Researcher: The target is 6610_t:CDS:1, with this sequence: MASPDITLHTCSTPNGVKISIALEELGLPYKVNYVSFEKREQKSPEFLKISPAGKIPALTDHDFNIFESGAILIYLCENYDPEEKLLPKDPKLKSQVIQWIMFQMAGVGPMQGEANFYNTFSPEHVPYCIERYTKYTLADITNYSMVKFHLICGIPNLDDLPNLKAWVARIDARPATQKGIDVPNP

The starting design is a 68-residue minibinder: SFPEFFLKRFERFLEFFKEIVKNSGGDDDNDFLKDLYKFFKKIFENFRKLFDSGNDDELRKLIEFFFN

Everything said here about binding comes from computed structures and outcomes, not from measurements.

How does a mutant with K42I and N68D in the binder fare?

Modeller: It is level with the parent by the score, so neither mutation is kept. In helix 2, binder K42 forms a salt bridge with target D160 and lies against target I155 and L161; isoleucine retains only I155. Nearby, binder N46 loses its hydrogen bond to the target's G154 backbone. At the binder's C-terminus, N68D turns a hydrogen bond with target K55 into a salt bridge, which may offset those losses.

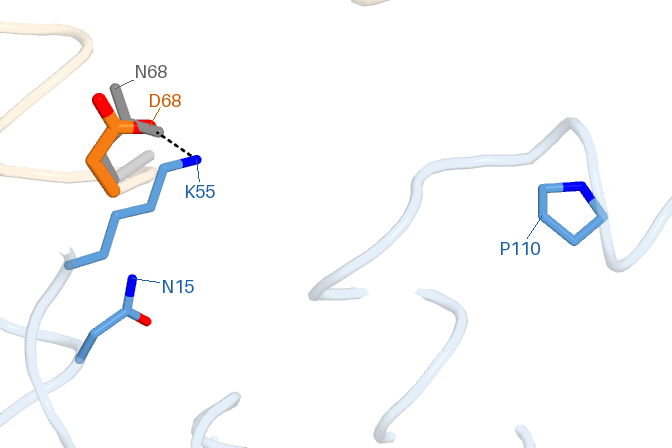
Binder mutation N68D is shown with the old side chain in gray, the new one in orange, and target N15, K55 and P110 in blue. Throughout, dashed lines are the polar contacts of just the one model drawn; the description keeps to bonds found in a majority of the models.

Researcher: What about N30S, L33F and F65I?

Modeller: Predicted binding is essentially unchanged, and the parent stays. Binder loop position 30 has no lasting contact either way. In helix 2, L33 only grazes target W100, whereas phenylalanine settles against W100 and I130. In helix 3, F65I keeps target T13 but trades P14, F149 and I152 for F37. A hydrophobic gain at one site may balance a loss at the other.

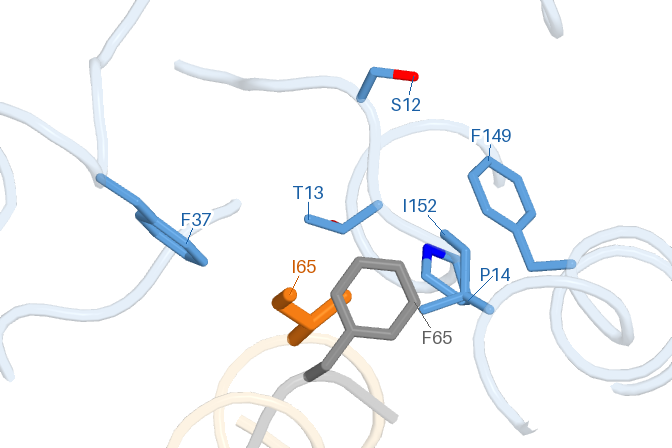
Binder mutation F65I is shown with target T13, P14, F37, F149 and I152.

Researcher: And F10H with F32A?

Modeller: That mutant underperforms in silico and is dropped. Binder F32, in helix 2, rests against target N163, L164 and W167, but alanine reaches only N163. In helix 1, F10 has no persistent contact, and histidine merely brushes target G107 and V108. Losing the F32 ring from a hydrophobic patch is the likelier cause, though the mutations are not separated.

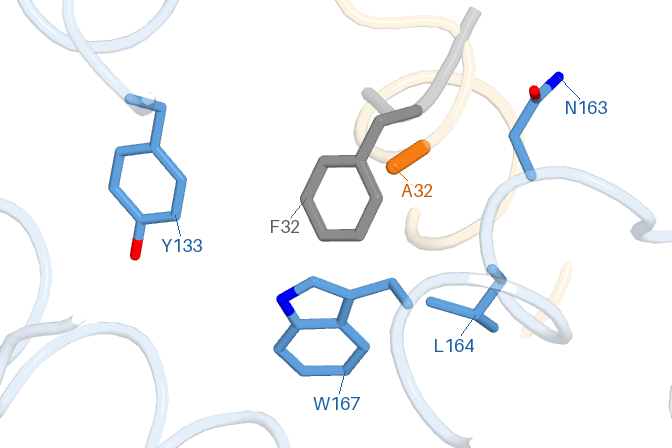
Binder mutation F32A appears beside target Y133, N163, L164 and W167.

Researcher: What happens with N23F and D35M?

Modeller: The pair is predicted to weaken binding greatly, so the parent stands. In the parent, N23 in helix 1 touches target P123. Binder D35, in helix 2, sits against target L161 and hydrogen-bonds to the backbone of N163 and L164. The mutant cannot be placed reliably on the target, so its contacts are unknown. Methionine lacks the carboxylate that accepts hydrogen bonds from backbone amides, but the added bulk at position 23 could also matter.

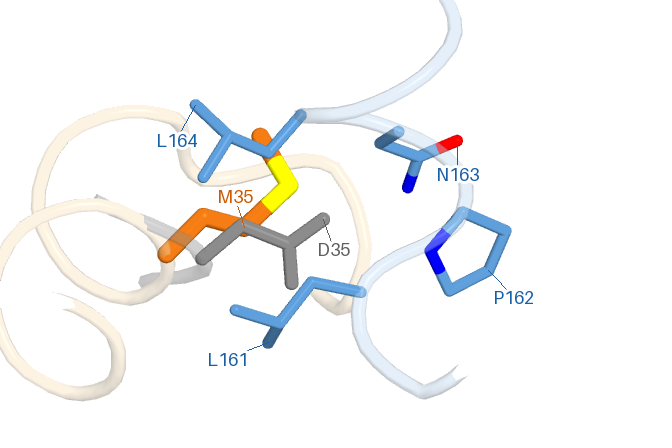
Binder mutation D35M is drawn with target L161, P162, N163 and L164.

Researcher: How do D35I and F66Y do?

Modeller: They are far inferior by the score and are discarded. Again there is no trustworthy model of the complex. Isoleucine cannot make the side-chain hydrogen bonds of binder D35. In helix 3, the parent's F66 nestles among target P14, M146, F149, I152 and C153, a largely nonpolar site that may not suit a tyrosine hydroxyl. Either mutation could be responsible.

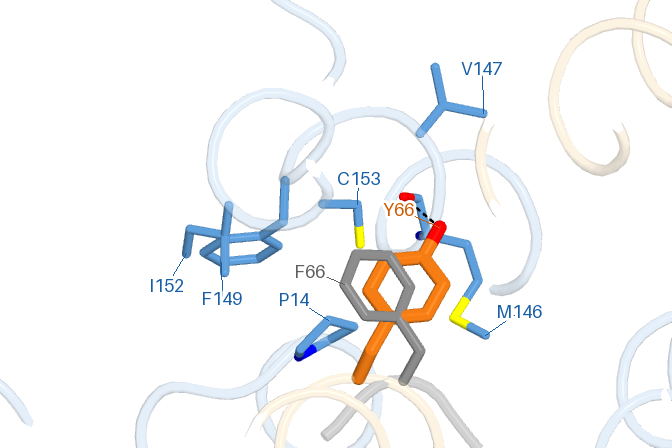
Binder mutation F66Y is shown among target P14, M146, F149, I152 and C153.

Researcher: What do F10Y and E64K give?

Modeller: A tie in silico, which leaves the parent in place. Tyrosine at binder position 10 gains contact with target V108, while E64K in helix 3 gives up a faint touch on target F37. Binder F40 also meets target M146, but these added contacts bring no evident benefit.

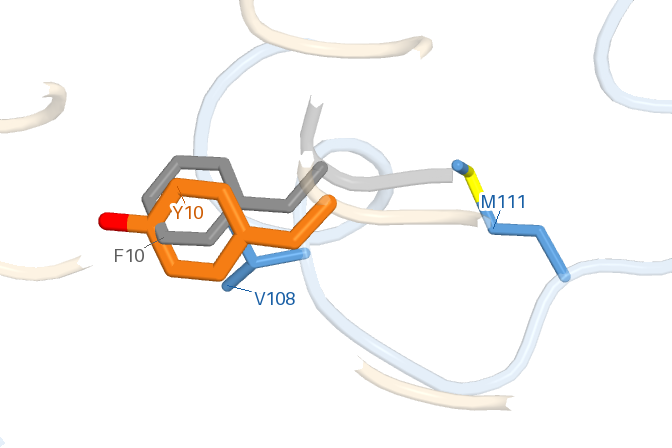
Binder mutation F10Y appears with target V108 and M111.

Researcher: And F13V together with L33Y?

Modeller: The mutant matches the parent by the score and is not adopted. Binder F13, in helix 1, spans target F103, G107, V108, M111 and Y118; the smaller valine meets only F103 and A106. Binder F16 and I20 also lose touch with target F103. Meanwhile, binder Y33 lies against target W100 and I130, as phenylalanine does there, so an aromatic ring at 33 may again be compensating for a loss elsewhere.

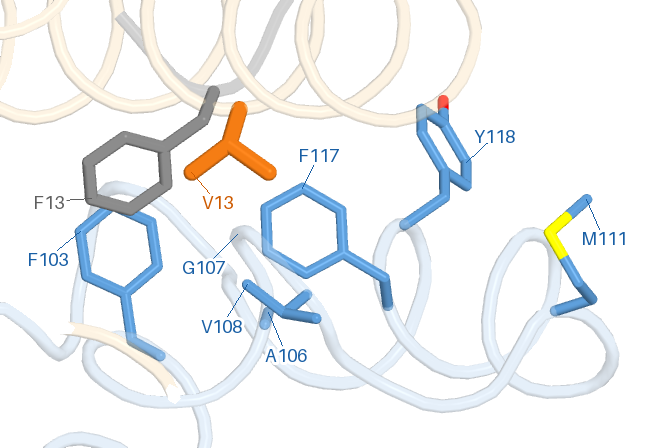
Binder mutation F13V is drawn with target F103, A106, G107, V108, M111 and Y118.

Researcher: What about I20F, N23W and D35M?

Modeller: This mutant underperforms severely in silico and is rejected. In helix 1 of the parent, I20 touches target F103 and N23 touches target P123. No dependable arrangement emerges for the mutant, so crowding by the larger rings is only a possibility. Removal of binder D35 is common to all the steep declines so far, which points toward its hydrogen bonds.

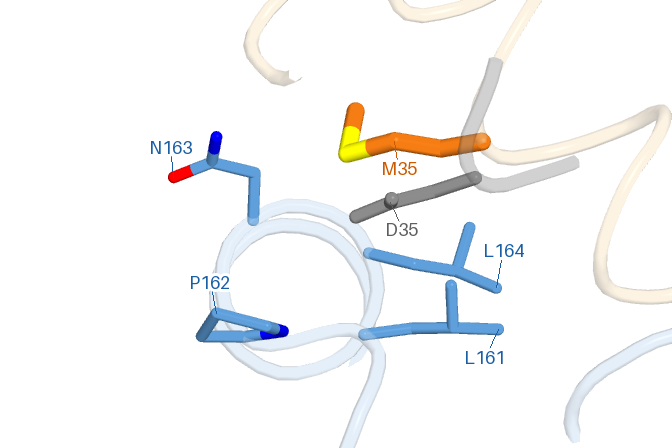
Target L161, P162, N163 and L164 are shown around binder mutation D35M.

Researcher: How does the binder respond to R9N and F67E?

Modeller: Predicted binding stays about the same, and the parent is retained. In helix 1, R9N exchanges contact with target M111 for a glancing one with P110. In helix 3, F67E leaves target V108 and M146, forming a salt bridge with target K55 and a hydrogen bond from its own backbone to target N15. Binder E64 gains a salt bridge with target R40, but binder F66 loses target F149 and I152, and binder N68 releases K55. Polar gains seem to balance nonpolar losses.

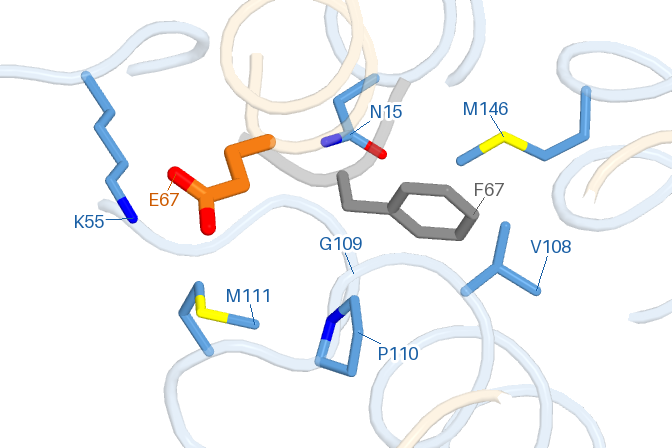
Binder mutation F67E is shown with target N15, K55, V108 and M146.

Researcher: What of F5Y, L33G and F65S?

Modeller: Together they are predicted to weaken binding, so none is kept. Serine at binder position 65 only skims target T13 and P14 and loses F149 and I152. F5Y, in helix 1, loses a marginal contact with target M111, and L33G shifts a faint contact from target W100 to P127. Unlike the F65I mutant, this one has neither a hydrophobic side chain at 65 nor a ring at 33, which may explain the difference. Glycine could also destabilize helix 2.

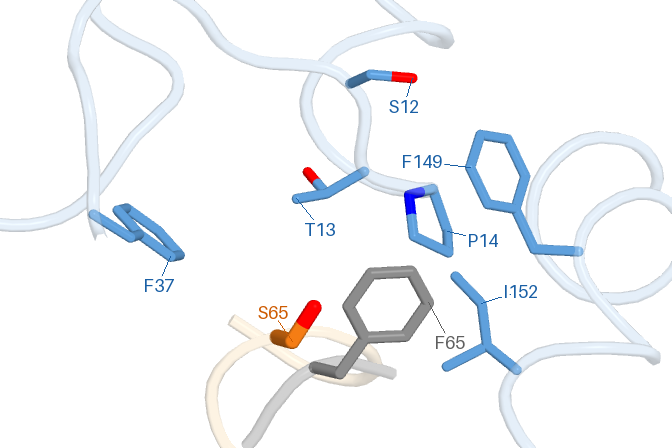
Binder mutation F65S appears beside target T13, P14, F149 and I152.

Researcher: What happens with F13W and N23A?

Modeller: This mutant outperforms the parent in silico and replaces it, carrying both mutations forward. Binder W13 keeps target F103, G107, V108 and Y118, loses M111, and adds a hydrogen bond to the F103 backbone. Tryptophan plausibly suits the site because it combines a broad ring with an NH donor that phenylalanine lacks. Binder A23 still touches target P123, and binder F39 and F40 gain target M146. Neither mutation can take sole credit.

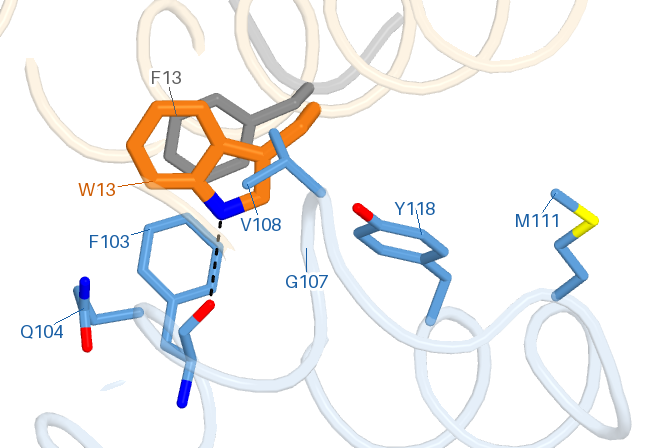
Binder mutation F13W is drawn with target F103, G107, V108, M111 and Y118.

Researcher: And S24N with E64D, on that parent?

Modeller: They make no real difference by the score and are left out. In helix 1, binder S24 just brushes target R132, while asparagine hydrogen-bonds to the backbone of target P123. Binder position 64 has no stable contact with either side chain. A new hydrogen bond need not help, perhaps because it replaces bonds to water.

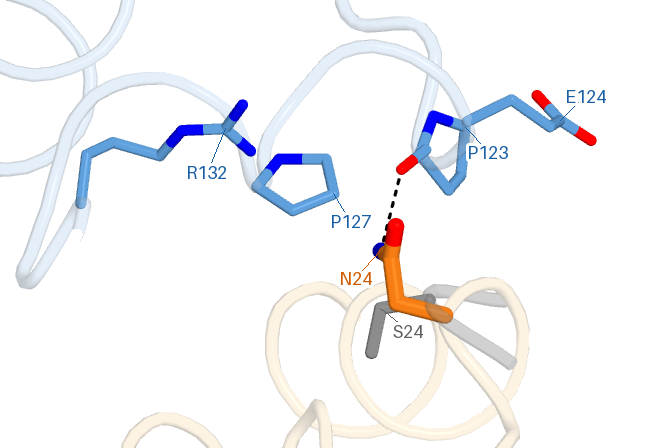
Binder mutation S24N is shown with target P123, E124, P127 and R132.

Researcher: How do F6H and F17K fare?

Modeller: They are predicted to weaken binding sharply, and the parent stays. Both sit in helix 1. F6H loses contact with target V108, and F17K keeps target F103 but loses W100. Binder F10 and W13 also come away from target V108. Polar side chains, particularly a charged lysine beside aromatic rings, probably suit this hydrophobic face poorly, though the share of each mutation is unknown.

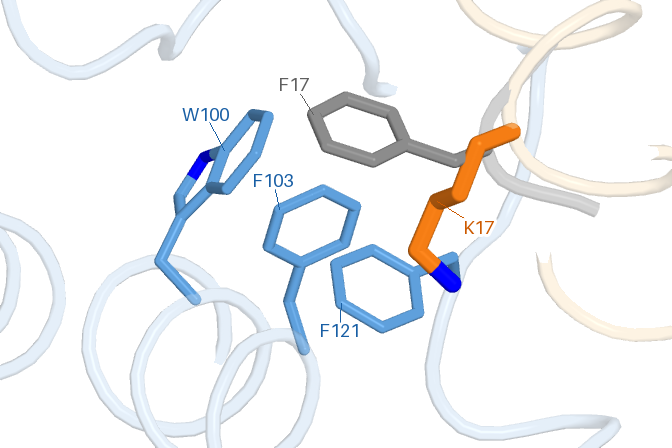
Binder mutation F17K appears with target W100, F103 and F121.

Researcher: What about D35Y, F40M and F67M?

Modeller: The mutant is far inferior by the score and is set aside. Its position on the target is too uncertain to read contacts from. In the parent, F40 in helix 2 and F67 both lean on target M146, and F67 also meets target V108. Methionine preserves their hydrophobic character, whereas tyrosine is a poor mimic of a compact carboxylate, so losing binder D35 is again the main suspect.

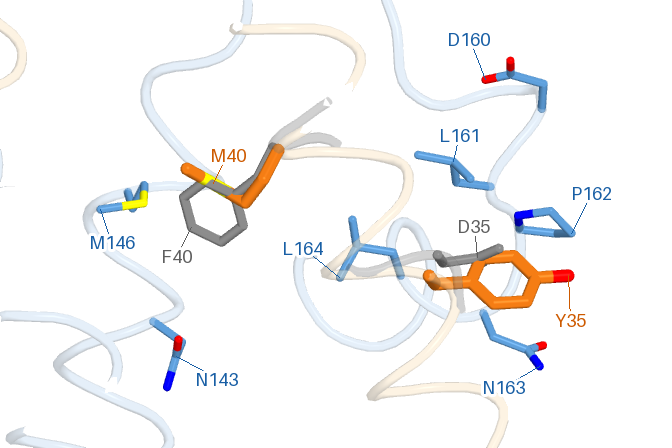
Binder mutations D35Y and F40M are drawn with target M146, L161, N163 and L164.

Researcher: And S24N, D29E and I43M?

Modeller: That combination is superior by the score and becomes the parent. Binder N24 now rests against target Y128, in place of serine's slight contact with R132. Binder loop position 29 makes no sustained contact before or after. In helix 2, M43 touches target C153 just as isoleucine does, and binder F39 loses target L161. The contacts do not clearly explain the gain, and S24N brings none when paired with E64D.

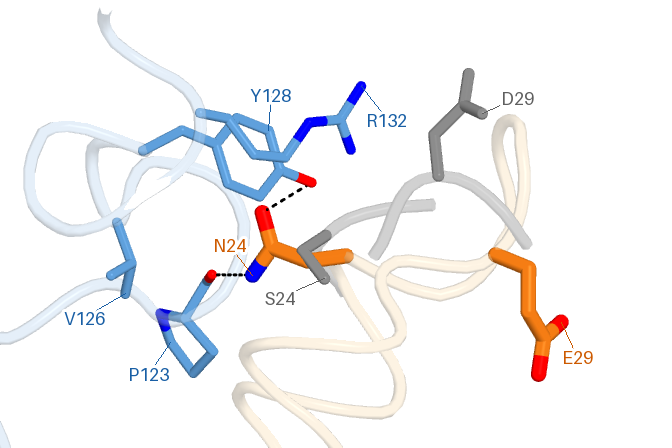
Binder mutations S24N and D29E are shown with target P123, V126, Y128 and R132.

Researcher: Which design is best overall?

Modeller: The one carrying F13W, N23A, S24N, D29E and I43M. It far outperforms the starting design in silico, and its interface is predicted with confidence: SFPEFFLKRFERWLEFFKEIVKANGGDDENDFLKDLYKFFKKMFENFRKLFDSGNDDELRKLIEFFFN

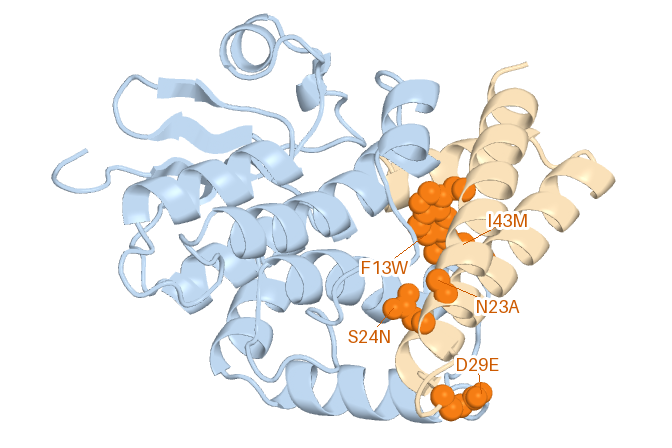
The whole final complex is shown with the target in pale blue, the binder in pale orange, and side chains that differ from the start as orange spheres.

Researcher: What does this target want from a binder?

Modeller: The predictions favor a broad aromatic surface with well-placed hydrogen bonds to the target's backbone. On binder helix 1, that means hydrophobic F6, F16, F17 and I20 across target W100, F103, V108 and F121, with W13 offering both a ring and a hydrogen bond. On helix 2, they favor F32 against target L164 and W167, F39 among target M146, V147 and H150, and above all D35 at the backbone of target N163 and L164. On helix 3, F65 and F66 cover target P14, F149 and I152.

The clearest thing to avoid is a hydrophobic or aromatic replacement for binder D35: every such mutant is predicted to bind far more weakly, although each carries other mutations too. The predictions also disfavor combinations that make binder positions 6 and 17 polar, shrink F32 to alanine, or pair serine at 65 with glycine at 33. Binder positions 42, 64, 67 and 68 appear more tolerant, but the mutants with new salt bridges at 64, 67 or 68 show no net predicted gain.